The surface this nanobody comes to cover spans a helix, neighbouring strands and nearby loops of the UPF0102 protein DIU82_02560, from unclassified Bacillota. Every structure and outcome here comes from computer prediction, with nothing measured in an assay.

Target sequence: MTARARAASGRLAEAAAAQTLTALGYQILTRNYRCRRGEIDLIARHGSFIVFVEVKARRRGIPDSLEAVDARKRRRMVRAAMEYLAERRLLGAPVRFDVAAVLLDDLGRPMDVHVVQDAFWAGE

Starting nanobody: DVQLVESGGGLVQPGGSLRLSCAASESNFGAYFWAWYRQGPGEQRELVAVISTSGGTFYADSVKGRFTISRDNAKNMVYLLMSNLRPEDTAVYYCNRFAGDPWGQGTQVTVSS

Residues are numbered sequentially along each chain, without an antibody scheme. Each variant is made from and compared with the template, meaning the best design so far. The first template is the starting nanobody, which has no reliable placement on the target.

What does S52→P do in the binder's CDR2 loop, where the serine has no dependable contacts? The modelled interface deteriorates, and serine stays. The variant cannot be placed reliably either, so contacts do not explain the result.

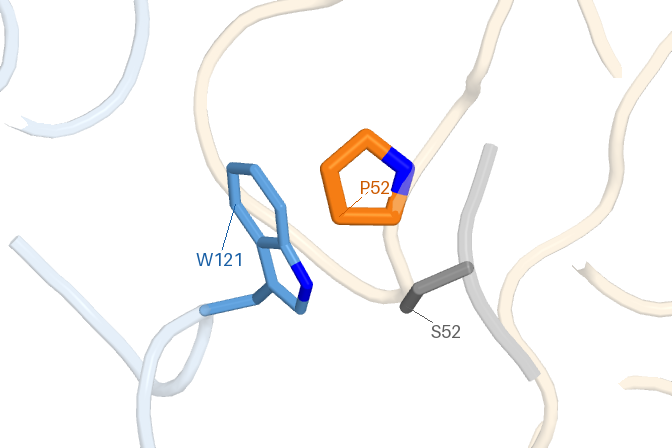
S52→P is shown near target W121, with the old side chain gray, the new one orange and the target residue blue. In every panel, a dashed line is a polar contact in that particular model; some don't hold up in repeat predictions, and the text doesn't count them.

How does F98→Y fare in CDR3, where the phenylalanine likewise has no established partners? Adding the hydroxyl makes the modelled interface deteriorate, so the template is unchanged. The pose remains uncertain, as does the cause.

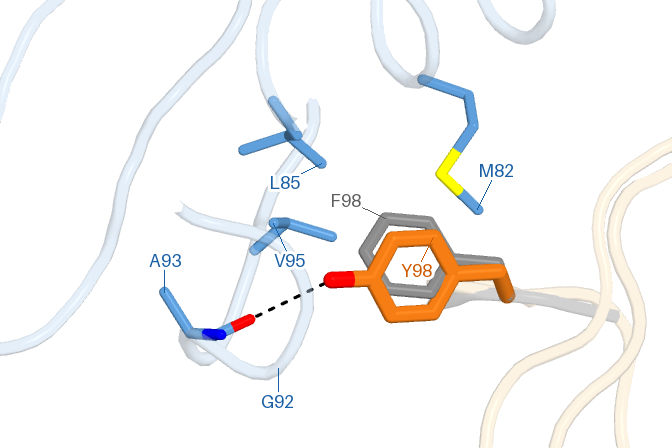
F98→Y is shown with target M82, L85, G92, A93 and V95.

What about F98→S, which trades that same ring for a small polar group? The modelled interface deteriorates, and phenylalanine is kept. Again there is no trustworthy pose to interpret.

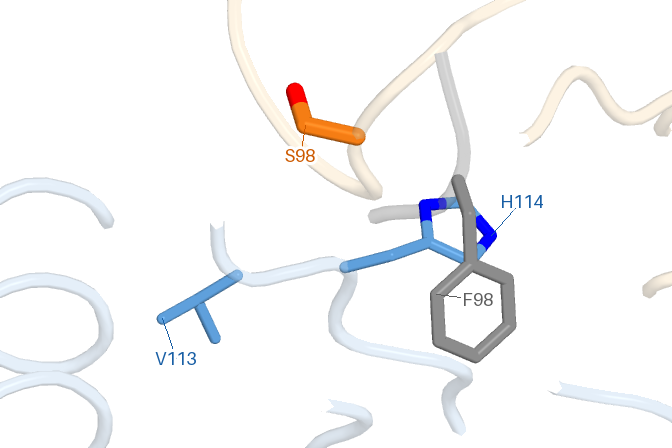
F98→S appears with target V113 and H114.

What follows from A99→V, which enlarges a CDR3 alanine with no assignable contacts? The modelled interface improves greatly, and this variant becomes the template. The nanobody now has a defined pose, with V99 against target M82, L85 and L91 and its backbone hydrogen-bonded to that of target G92. Valine's two extra carbons probably help seat the loop on this hydrophobic patch.

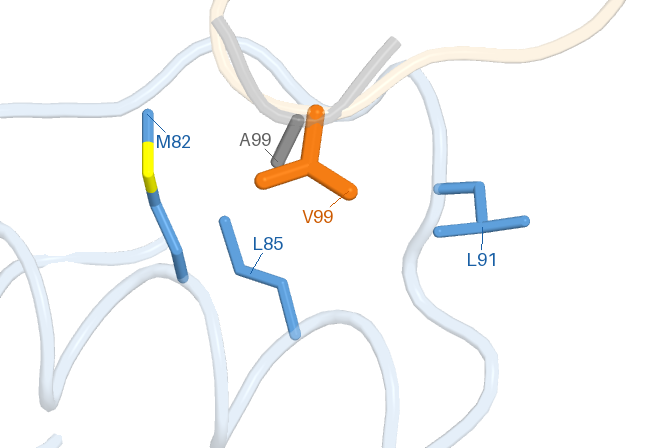
A99→V is drawn with target M82, L85 and L91.

Binder S52 now rests against target W121, so what does S52→N do? The modelled interface deteriorates sharply, and the substitution is dropped. No reliable pose remains, perhaps because the larger amide lacks room beside the tryptophan.

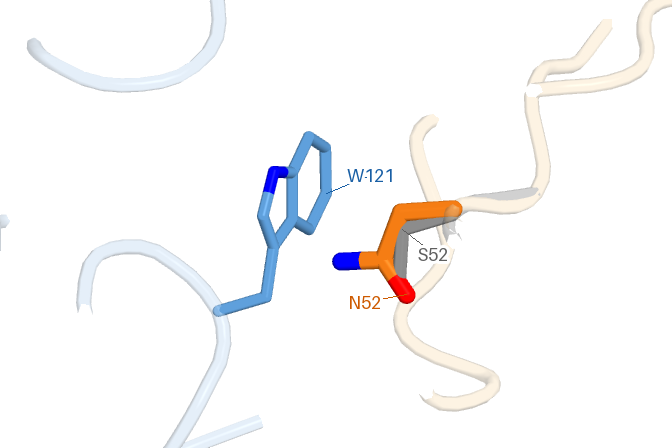
S52→N is shown beside target W121.

In CDR1, Y32 lies against target A93 and P94; what is the effect of Y32→N? There is a large deterioration in the modelled interface, so tyrosine stays. The binder's placement becomes uncertain. Asparagine is probably too small and polar to cover this nonpolar stretch of target loop.

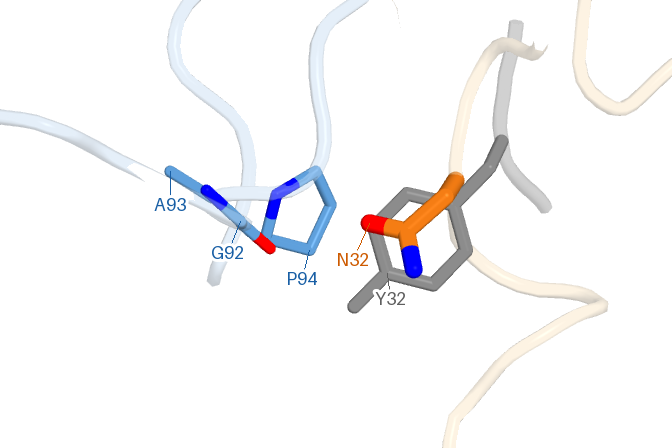
Y32→N appears with target G92, A93 and P94.

How does V99→M fare, given that the valine touches target M82, L85 and L91 and bonds through its backbone to G92? The modelled interface deteriorates markedly, and valine is retained. The defined pose is lost. Since alanine also does much worse than valine, the site seems to suit a compact, branched group, with methionine too long or flexible.

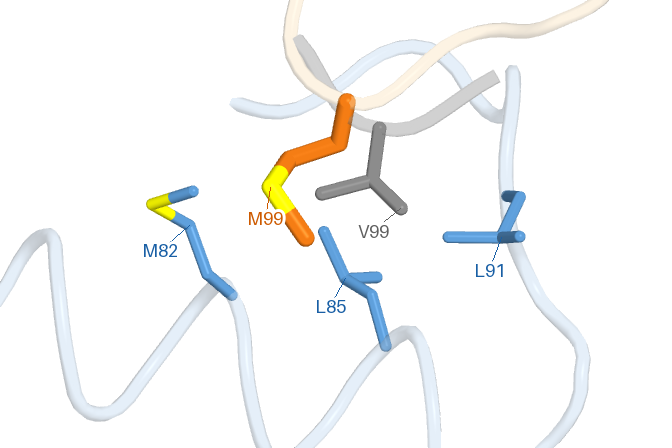
V99→M is drawn with target M82, L85 and L91.

Binder F98 sits among target V78, A81, M82, L85, V95 and F97; what happens with F98→M? The template stands, because the modelled interface deteriorates severely. The variant has no dependable pose. Although methionine is hydrophobic, it probably cannot fill the space between helix and strand as a broad, rigid ring does.

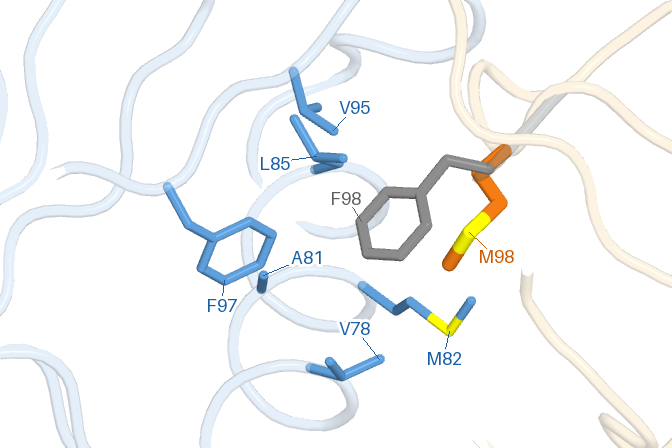
F98→M is shown with target V78, A81, M82, L85, V95 and F97.

What comes of T53→I in CDR2, where the threonine hydrogen-bonds to target D118? The modelled interface deteriorates steeply, and threonine remains. The nanobody can no longer be positioned with confidence. Isoleucine keeps the branching but lacks a hydroxyl, which likely deprives the aspartate of a polar partner.

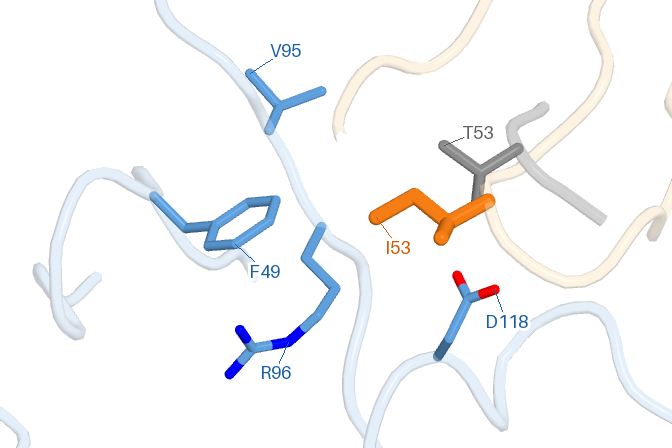
T53→I appears with target F49, V95, R96 and D118.

What does S52→Y do, putting a ring where the serine meets target W121? It makes the modelled interface deteriorate greatly and is discarded. No settled pose emerges. As with asparagine, crowding is a plausible cause, outweighing any benefit of pairing two aromatic rings.

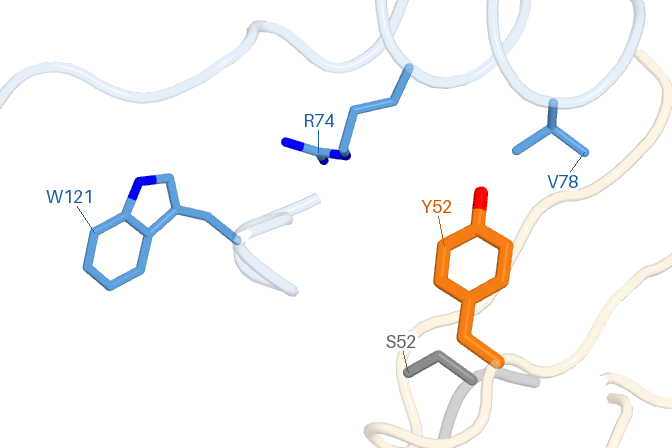
S52→Y is drawn with target R74, V78 and W121.

T57 in CDR2 only grazes target W121 and E124; how does T57→R turn out? The modelled interface deteriorates sharply, leaving the template as it is. Arginine could in principle pair with the glutamate, but the pose is too uncertain to show this. Threonine's faint contacts do not explain so large a loss.

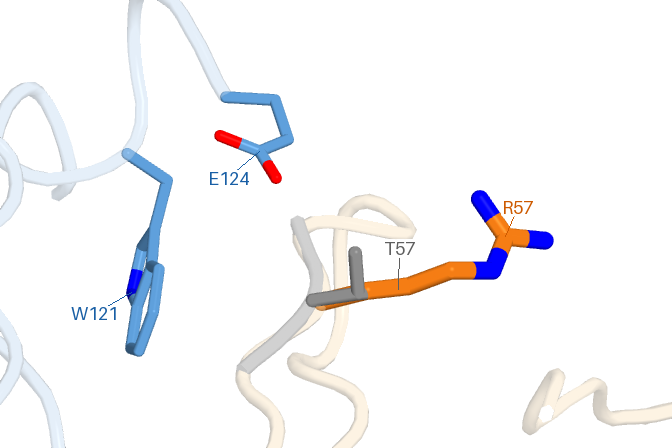
T57→R is shown with target W121 and E124.

In CDR1, F33 lies against target V95, F97 and W121; what does F33→Y bring? A large improvement in the modelled interface makes this the template, now carrying both Y33 and V99. Y33 keeps the old contacts, reaches target R96 and D118, and hydrogen-bonds to target D118, W121 and the backbone of F97. Elsewhere, binder S54 gains backbone and side-chain hydrogen bonds to target D118, while V99 loses touch with target L85. The added hydroxyl probably satisfies polar groups at the edge of the hydrophobic patch without sacrificing the ring's fit.

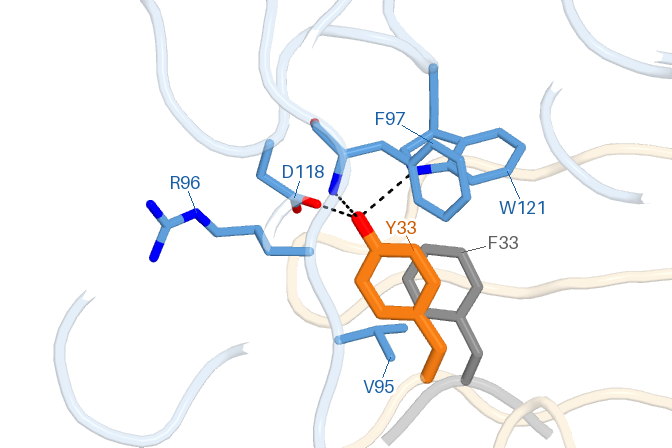
F33→Y appears with target V95, R96, F97, D118 and W121.

How does Y32→W fare, now that the tyrosine hydrogen-bonds to the backbone of target G92 as well as touching A93 and P94? The modelled interface deteriorates, and Y32 is kept. Tryptophan touches all three target residues but makes no such bond, and binder F98 loses contact with target A81. The extra ring surface apparently does not repay these losses.

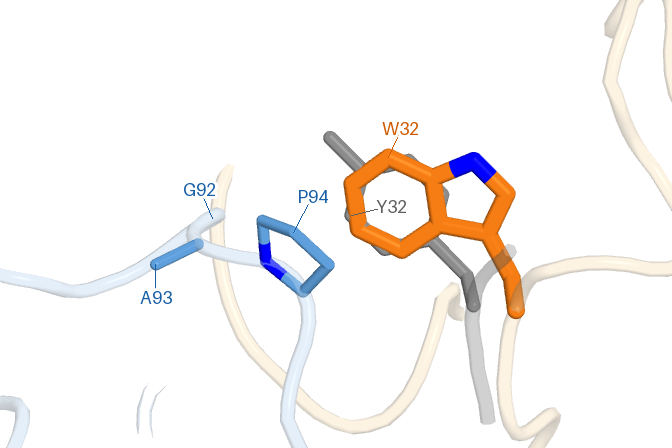
Y32→W is drawn with target G92, A93 and P94.

What happens with Y33→E, replacing a residue that touches target V95 and R96 and bonds to F97, D118 and W121? The modelled interface deteriorates heavily, so tyrosine stays. Glutamate contacts only target V95, hydrogen-bonding to its backbone. Binder Y32 loses its bond to target G92, and framework Y37 leaves target M82. Binder F58 and D61 gain contacts with target V78 and R75 respectively, and binder K64 forms a salt bridge with target E124. Losing the ring and bringing a negative charge near target D118 probably outweigh those gains.

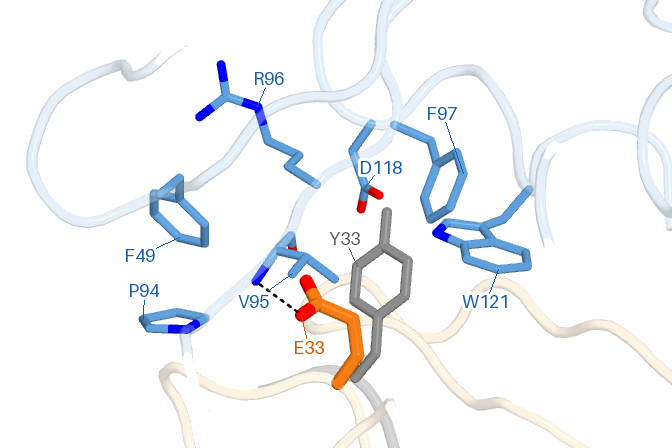
Y33→E is shown with target F49, P94, V95, R96, F97, D118 and W121.

And Y33→Q, which offers the tyrosine's same five partners a neutral amide? The modelled interface deteriorates, though less than with glutamate, and the template holds. Glutamine touches and hydrogen-bonds to target W121 alone. Binder Y32 and Y37 suffer the same losses as before, F58 and K64 make the same gains, and V99 regains target L85. An uncharged polar tip seems to preserve part of tyrosine's role, without its broad coverage of the strand.

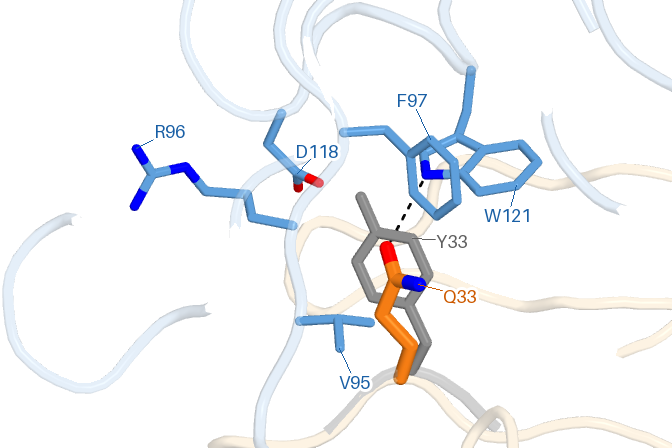
Y33→Q appears with target V95, R96, F97, D118 and W121.

What results from Y33→A, which leaves a methyl group where tyrosine meets those five target residues? The modelled interface deteriorates drastically, and the variant is set aside. It has no reliable pose, probably because alanine supplies neither the ring's surface nor a hydrogen-bonding tip.

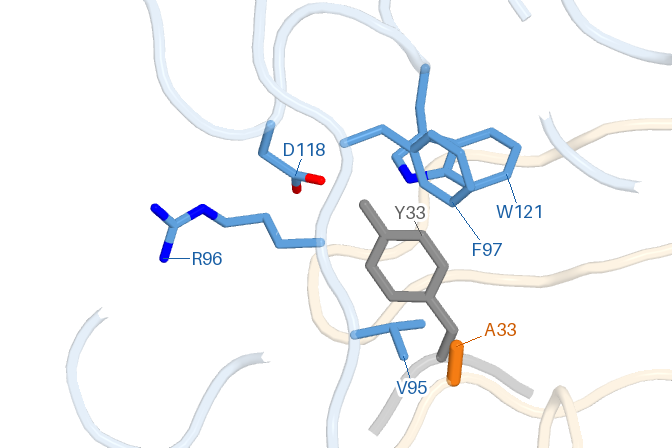
Y33→A is drawn with target V95, R96, F97, D118 and W121.

How does F98→Y fare on the current template, where the ring nestles among target V78, A81, M82, L85, V95 and F97? Here the modelled interface deteriorates greatly, and phenylalanine stays. Confidence in the pose is lost. A hydroxyl is likely hard to accommodate among these nonpolar side chains, whereas at binder position 33 it finds hydrogen-bond partners.

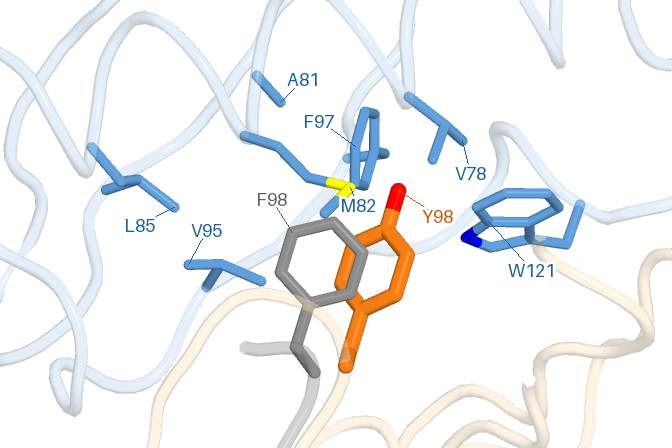
F98→Y is shown with target V78, A81, M82, L85, V95, F97 and W121.

The best design overall is F33→Y + A99→V: DVQLVESGGGLVQPGGSLRLSCAASESNFGAYYWAWYRQGPGEQRELVAVISTSGGTFYADSVKGRFTISRDNAKNMVYLLMSNLRPEDTAVYYCNRFVGDPWGQGTQVTVSS

Its modelled interface is greatly improved over the start, although the prediction is only moderately confident.

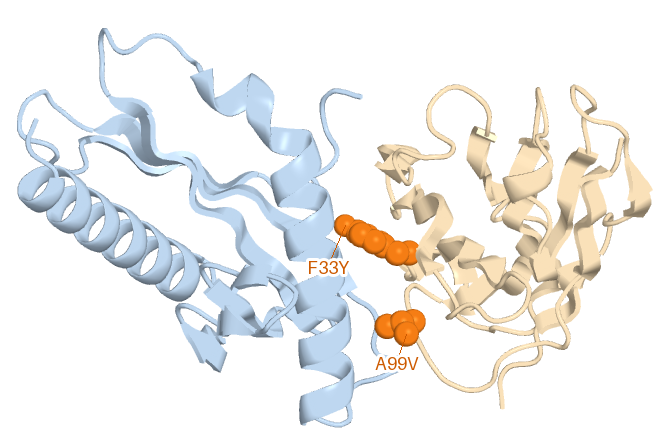
The whole final complex is shown with the target pale blue, the binder pale orange and the side chains from F33→Y + A99→V as orange spheres.

The predictions favor a binder that fills this target's hydrophobic patch closely and hydrogen-bonds around its rim. In CDR3, that means phenylalanine at 98, between helix and strand, and a compact valine at 99, beside target L91 and G92. In CDR1, they favor tyrosines at 32 and 33, each combining ring contact with hydrogen bonding. In CDR2, the small hydroxyl-bearing S52, T53 and S54 all bond to target D118 in the final model. Further contacts, untested by substitution, come from binder Y37 and L47 on target M82, binder F58 on target R75 and W121, binder R97 on target G92, and a salt bridge from binder D61 to target R75.

On the binder, the predictions disfavor larger side chains at 52, isoleucine at 53, arginine at 57, a hydroxyl at 98 and methionine at 98 or 99. They also argue against giving up either CDR1 tyrosine, especially for a small residue or, at 33, an acidic one.